Designing a nanobody against nucleoside 2-deoxyribosyltransferase

The surface this nanobody covers runs from the end of a helix, through a short loop, and along a strand into the loop beyond, with a little of the C-terminal tail alongside. It belongs to a nucleoside 2-deoxyribosyltransferase from Alphaproteobacteria. Every structure here comes from a model, and every effect on binding is predicted by evaluating those structures, with nothing measured.

Target sequence: MRIYLSGPISGASCEEIADWRMQAAAMLPAGVDVYDPASSPYDAELASDVPKTPSAALARLMHGRLVVDRNKHIIQSSDVMLANFLHSDRASIGSIGEIFWANAFRIPIVIVREQSGNVHDHAMLNAIASVVTSSLEGGCEAALNILGTDARVGGHG

Starting nanobody: DVQLVESGGGLVQPGGSLRLSCAYSGSTSTLLAMDWYRQAPGKERELVAGIILVGPDGADSTNYADSVKGRFTISRDSAKNTVYLQMNSLKPEDTAVYYCNARYWDGFITRDYWGQGTQVTVSS

A model of the two together, with the target as the first chain:
């Protein structure tokens, strides 16, 4: 069983991007695979070194296309999407696009965000989410319930 | 490849104690969590205790099944790359094969690794 992690990348530090994703991955039990393409080794540093023959603009476009195609493929093979928008003050175009791919592929979507005041509190996102929760722990719990796996997250701690 | 070596199982009387060990090695990937599972004959494998190593404050976070709370303690010795399960006040219901699981982050996906299991038998 596979969970795809989605969330903002633009405007976040590398530590901010990785921290909640590793915490989510650690809270989920054995037998649940977690994909996080934002932690992929195919980051912008690799792309900036490789495309020396095309113009910088063309090379950037080709890299973005490969990232889009890769992520779409991984989402299509996933069983649940966990989208985390906690502490997000700008609309994440990339994560919203990934959510609509998941919806088109009929993959259940768990959204994690503040109950009010989050820019992603939007009628279209609310309509396609299977669950909206207000904590990362609650999001992991909801994803496990959708998979039919016993919840291990949020033990009495 | 990651390797897990379990030890410390055996036969013990009700009310007795055992300490299970799980030594891990062989990866440059980030270790996220270590868990102990158990499987009694005819039952599904169940989580007994877990330790999360990537907590927000850098401190390890532990969790326990209700059936073992107050009797079992999971701990880690990072210098020895070993996780322990101290089992006190053992009951016949604790009889099972105990499995160590290590959950790693290999850069973009989680990987689970399992030990071979160690038998714990609680009987008079």
């Amino acid at each position: 069983m596979r969970i795809y992690l989605s969330g903002p990348i633009s405007g976040a530090s590398c530590e901010e991007i990785a921290d909640w994703r590793m915490q989510a991955a650690a809270m989920l039990p054995a037998g649940v695979d977690v994909y996080d393409p934002a932690s992929s080794p195919y980051d912008a540093e690799l792309a900036s070194d490789v495309p020396k023959t095309p113009s910088a603009a063309l090379a950037r476009l080709m890299h973005g296309r490969l990232v889009v195609d890769r992520n779409k493929h991984i989402i299509q093979s996933s069983d649940v999407m966990l989208a985390n928008f906690l502490h997000s003050d700008r609309a994440s175009i990339g994560s919203i696009g990934e959510i609509f791919w998941a919806n088109a592929f009929r993959i259940p979507i768990v959204i994690v965000r503040e109950q009010s005041g989050n820019v992603h509190d939007h009628a279209m996102l609310n309509a396609i989410a299977s669950v909206v929760t207000s904590s990362l722990e609650g999001g992991c719990e909801a994803a496990l319930n959708i998979l039919g796996t016993d919840a291990r997250v949020g033990g009495h701690g | 490849d990651v390797q897990l070596v379990e030890s410390g199982g055996g036969l013990v009387q009700p009310g007795g104690s055992l300490r299970l060990s799980c030594a891990y090695s062989g990866s440059t990937s980030t270790l996220l969590a270590m868990d102990w599972y158990r499987q009694a004959p005819g039952k599904e494998r169940e989580l007994v205790a877990g330790i999360i190593l990537v907590g927000p404050d850098g401190a390890d976070s532990t969790n326990y099944a209700d059936s073992v709370k107050g009797r079992f303690t999971i701990s880690r010795d990072s210098a020895k790359n070993t996780v322990y399960l101290q089992m006190n006040s053992l009951k016949p219901e604790d009889t099972a094969v105990y499995y160590c699981n290590a959950r790693y982050w290999d850069g973009f996906i989680t990987r689970d690794y399992w030990g071979q299991g160690t038998q714990v038998t609680v009987s008079s």

Residues are numbered sequentially along each chain, without an antibody numbering scheme. The nanobody's CDR1 and CDR2 meet the target helix around M22 to M27, while CDR3 follows the target from A25 to S40. Each variant puts one mutation into the reference, the best design so far, and is compared with it.

G55T, in CDR2, raises computed binding. The glycine has no consistent contact with the target, and the threonine only grazes target Q23, but the nanobody's neighboring V54 now rests against Q23 too. Threonine restricts the backbone more than glycine does, so it may help settle the loop against the helix. This variant becomes the reference.

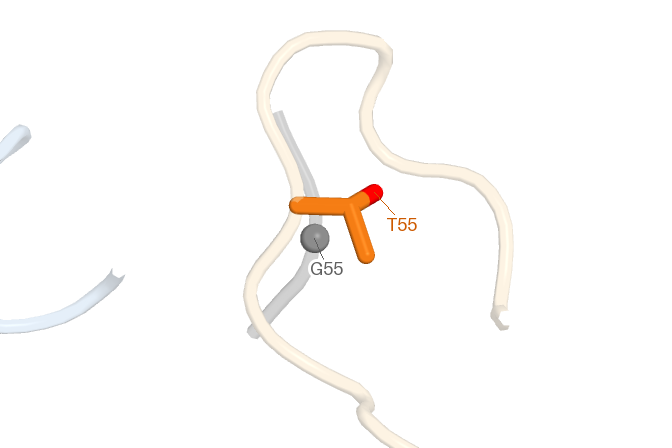
G55T, with no target residue near enough to draw; in the close-ups the old side chain is gray, the new one orange and target residues blue. Only one of the repeated predictions is pictured each time, with dashes for its possible hydrogen bonds; the description keeps to bonds found in a majority of the models.

W105E, in CDR3, is strongly disfavored by the calculation. The tryptophan lies against target M22, A25 and D36. Glutamate forms a hydrogen bond with target S39, but gives up that packing and places a negative charge near D36, while the nanobody's T110 loses contact with A25. Lost nonpolar cover and charge repulsion probably both contribute.

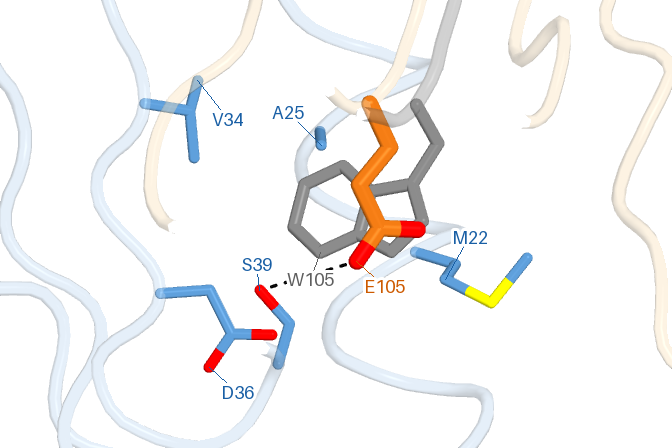
W105E with target M22, A25, V34, D36 and S39.

I109W, also in CDR3, leaves computed binding about where it was. Isoleucine only brushes target V34, whereas tryptophan spreads over R2, D33, V34, Y35 and I74. The extra contact brings no clear predicted gain, so the reference keeps its isoleucine.

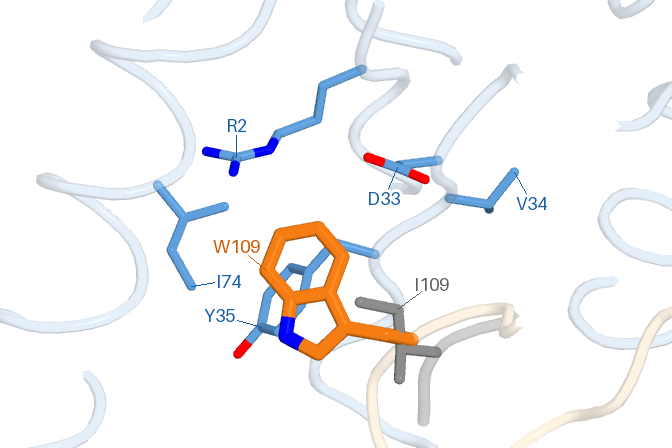
I109W with target R2, D33, V34, Y35 and I74.

With N101S, computed binding goes up. Both asparagine and serine make only glancing contact with target A30 from the base of CDR3, so the contacts do not explain the gain. The mutation joins G55T in the reference.

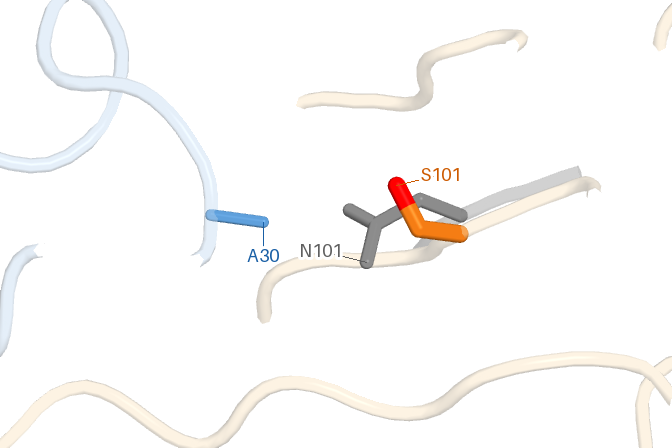
N101S with target A30.

F108A makes little difference to the calculation. This CDR3 phenylalanine touches target S39 and S40, and its backbone is hydrogen-bonded to the backbone of D36. Alanine keeps that bond and the contact with S40, which suggests that the ring contributes little. The reference is unchanged.

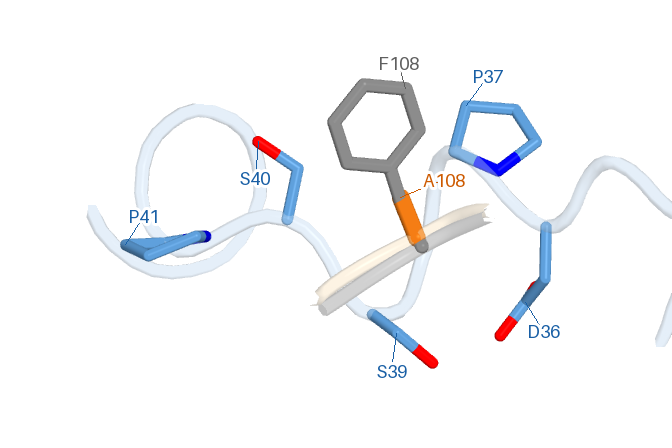
F108A with target D36, P37, S39, S40 and P41.

Computed binding holds about level with G107D. Glycine at this CDR3 position skims target S39 and S40, and aspartate reaches P41 instead. The edge of the site seems to have room for a charged side chain without rewarding it, and the mutation is not carried forward.

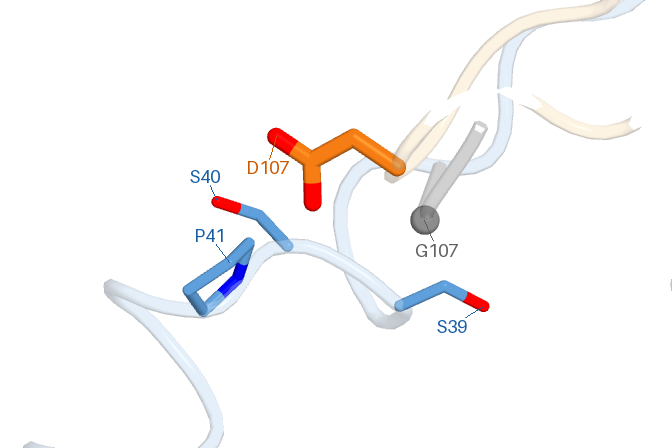
G107D with target S39, S40 and P41.

R103S sends computed binding sharply down. The CDR3 arginine hydrogen-bonds to the backbone of target A25, L28, P29 and V32, where the helix ends and the chain turns. Such turns often expose carbonyl oxygens, which suit arginine's broad, positively charged tip. Serine is presumably too short to stand in, and the model cannot place this variant on the target with confidence.

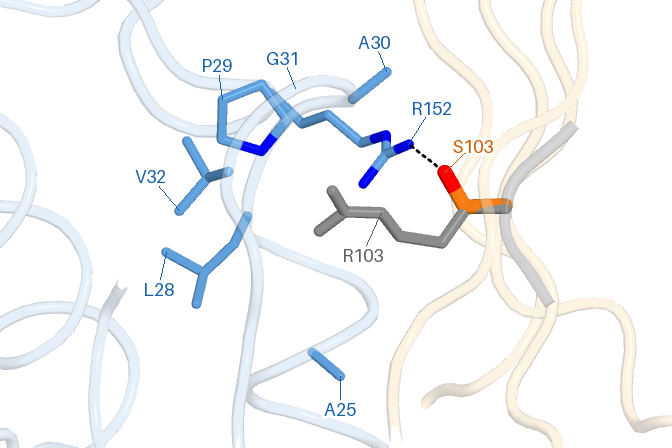
R103S with target A25, L28, P29, A30, G31, V32 and R152.

The calculation heavily disfavors T110L. This CDR3 threonine sits against target A25 and V34, and hydrogen-bonds to the V34 backbone through both its own backbone and its side chain. Leucine keeps the packing but loses the bonds. Elsewhere, the nanobody's F108 loses its backbone bond to target D36, W105 leaves A25, and D112 no longer sits close to the like-charged D33. A bulkier side chain with no hydroxyl appears to shift CDR3 away from the target strand.

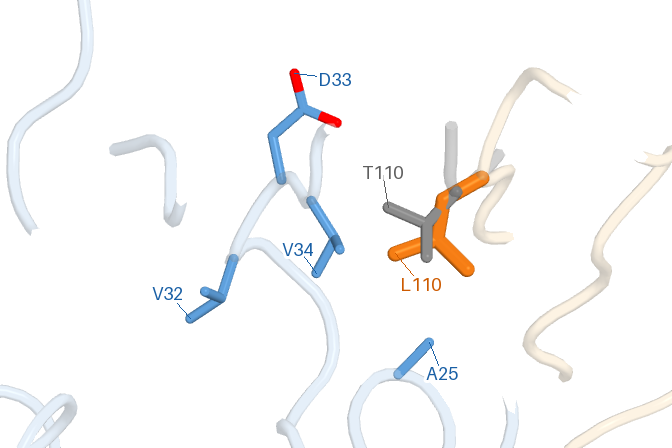
T110L with target A25, V32, D33 and V34.

F108Q is roughly neutral for computed binding. Glutamine keeps the backbone bond to target D36 and the contact with S40, and trades contact with S39 for packing and a hydrogen bond with Y35. The nanobody's G107 also gains a backbone hydrogen bond to S39. New bonds on an exposed surface may do little more than replace bonds to water, and phenylalanine stays.

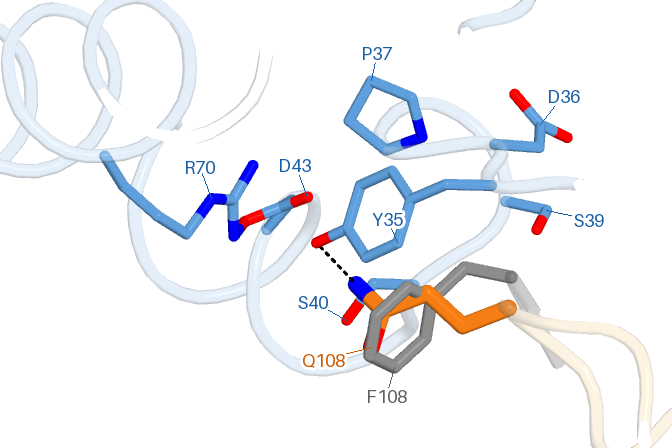
F108Q with target Y35, D36, P37, S39, S40, D43 and R70.

L32Q, in CDR1, causes a large drop in computed binding. The leucine nestles against target M22, A25 and A26, a nonpolar face of the helix. With glutamine, no reliable bound arrangement emerges. A likely reason is that these side chains offer a polar amide little to bond with in return for the water it would shed.

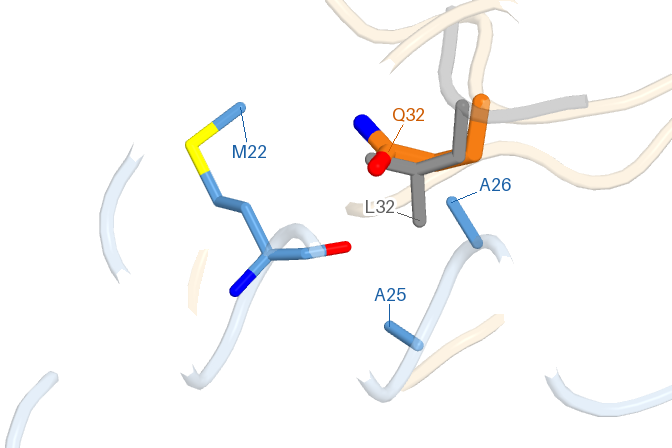
L32Q with target M22, A25 and A26.

Computed binding falls steeply with R103F. Phenylalanine is large, but its ring cannot donate the hydrogen bonds that arginine makes to the target backbone between A25 and V32. As with serine, the model is unsure how the nanobody would sit, so bulk alone does not appear to be enough.

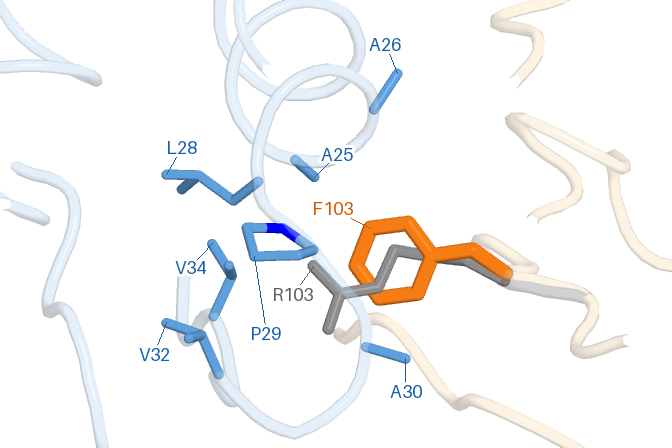
R103F laid onto the earlier design's pose, with target A25, A26, L28, P29, A30, V32 and V34.

D112N is disfavored by a wide margin in the calculation. This CDR3 aspartate touches target A30 and hydrogen-bonds to the backbone of G31, despite lying near the negative D33. Asparagine removes the like-charge pairing and still touches A30, but its hydrogen bond moves to the A30 backbone. The nanobody's L32 loses target M22, its I52 exchanges M27 for G154, and its D35 loses a salt bridge to target R152. These scattered changes suggest that the aspartate helps position the whole nanobody, so an apparent charge clash is not always worth removing.

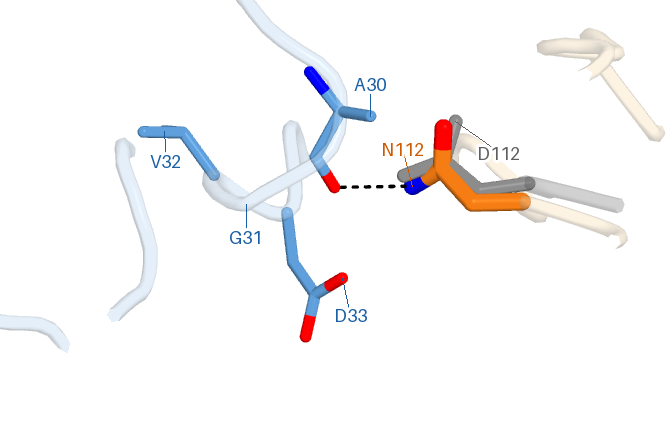
D112N with target A30, G31, V32 and D33.

I109D lowers computed binding. Aspartate, like isoleucine, makes only slight contact with target V34 and Y35, so the direct contacts do not account for the loss. One plausible cause is longer-range repulsion, since the target carries the acidic D33 and D36 along this stretch.

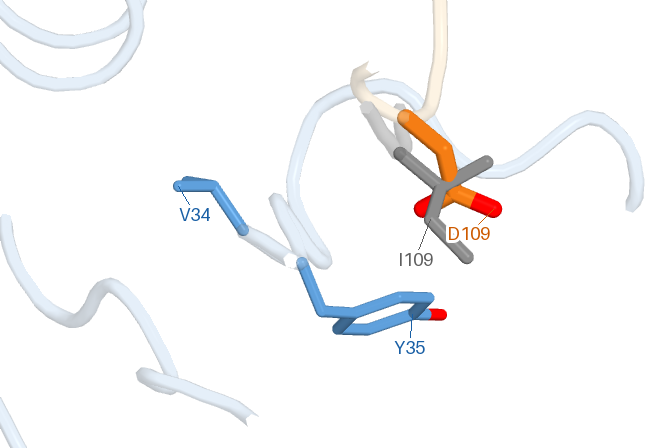
I109D with target V34 and Y35.

F108Y brings no real change in computed binding. Tyrosine touches target P37 in place of S39, and retains both S40 and the backbone bond to D36. Phenylalanine, alanine, glutamine and tyrosine all keep that bond and all fare alike, which points to the main chain as the useful part of this position. The reference stays as it is.

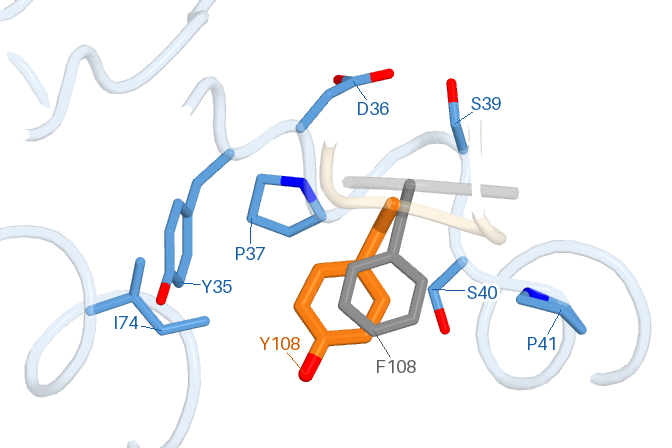
F108Y with target Y35, D36, P37, S39, S40, P41 and I74.

R103V is another mutation that the calculation strongly disfavors. Valine is short and nonpolar, with no way to reproduce arginine's bonds to the target's turn, and again the placement of the nanobody is uncertain. Serine, phenylalanine and valine differ in size and polarity, but all lack a long, charged hydrogen-bond donor, which is probably what this spot needs.

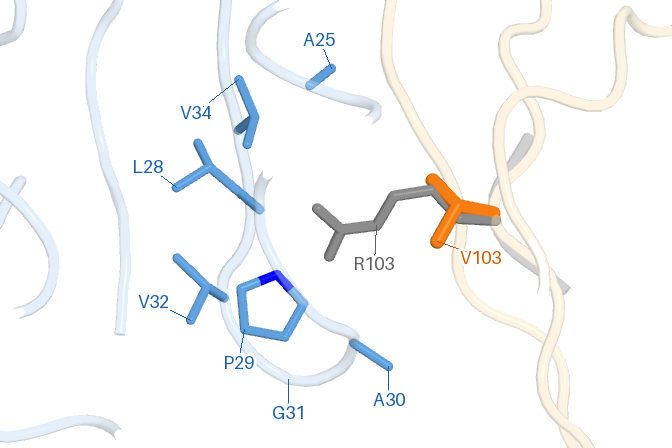
R103V laid onto the earlier design's pose, with target A25, L28, P29, A30, G31, V32 and V34.

I109R is favored by the calculation. Where isoleucine only brushes target V34 and Y35, arginine forms a salt bridge with D33 and lies against Y35, hydrogen-bonding to it as well. The nanobody's F108 gives up its contact with target S40. Since tryptophan is about neutral here and aspartate lowers computed binding, charge seems to matter more than contact area. This variant becomes the reference.

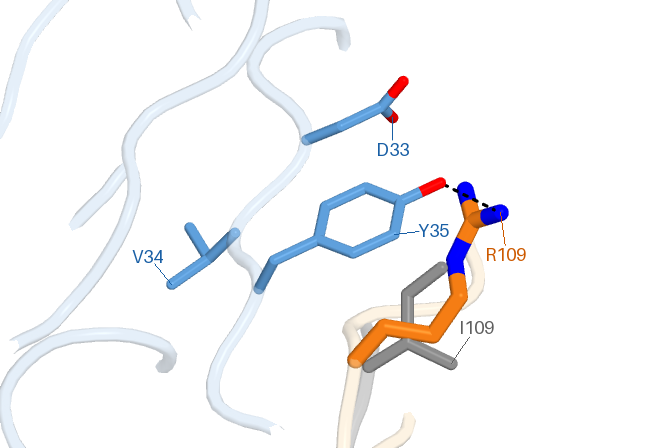
I109R with target D33, V34 and Y35.

The best design overall carries G55T, N101S and I109R. Its computed binding is far above that of the starting nanobody, and its interface is predicted with confidence.

Final nanobody: DVQLVESGGGLVQPGGSLRLSCAYSGSTSTLLAMDWYRQAPGKERELVAGIILVTPDGADSTNYADSVKGRFTISRDSAKNTVYLQMNSLKPEDTAVYYCSARYWDGFRTRDYWGQGTQVTVSS

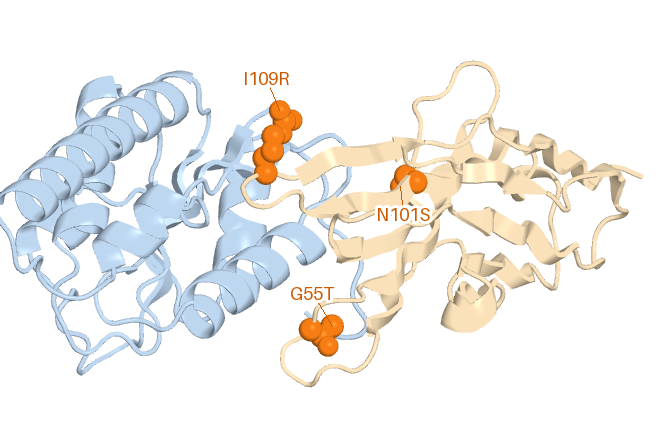
The whole final complex, with the target pale blue, the nanobody pale orange and side chains that differ from the start shown as orange spheres.

The predictions favor a binder that covers this target's helix with nonpolar side chains and meets the exposed backbone beyond it with hydrogen bonds. The nanobody's L32 and W105 supply the cover around target M22 and A25. Its R103 supplies a long, positive donor for the turn, T110 a compact, hydroxyl-bearing side chain for the backbone of target V34, and D112 a carboxylate for the backbone of G31. Computed binding suffers greatly when the cover is made polar or acidic, when R103 gives way to a short or nonpolar residue, when T110 becomes leucine, or when D112 loses its charge.

Around that core, the predictions favor arginine at nanobody position 109, facing target D33 and Y35, and argue against an acid there. They also prefer threonine at 55 and serine at 101, though neither makes much direct contact. Position 107 tolerates aspartate, and 108 accepts varied side chains that keep its backbone bond to target D36, but the added contacts at this edge bring no clear predicted gain.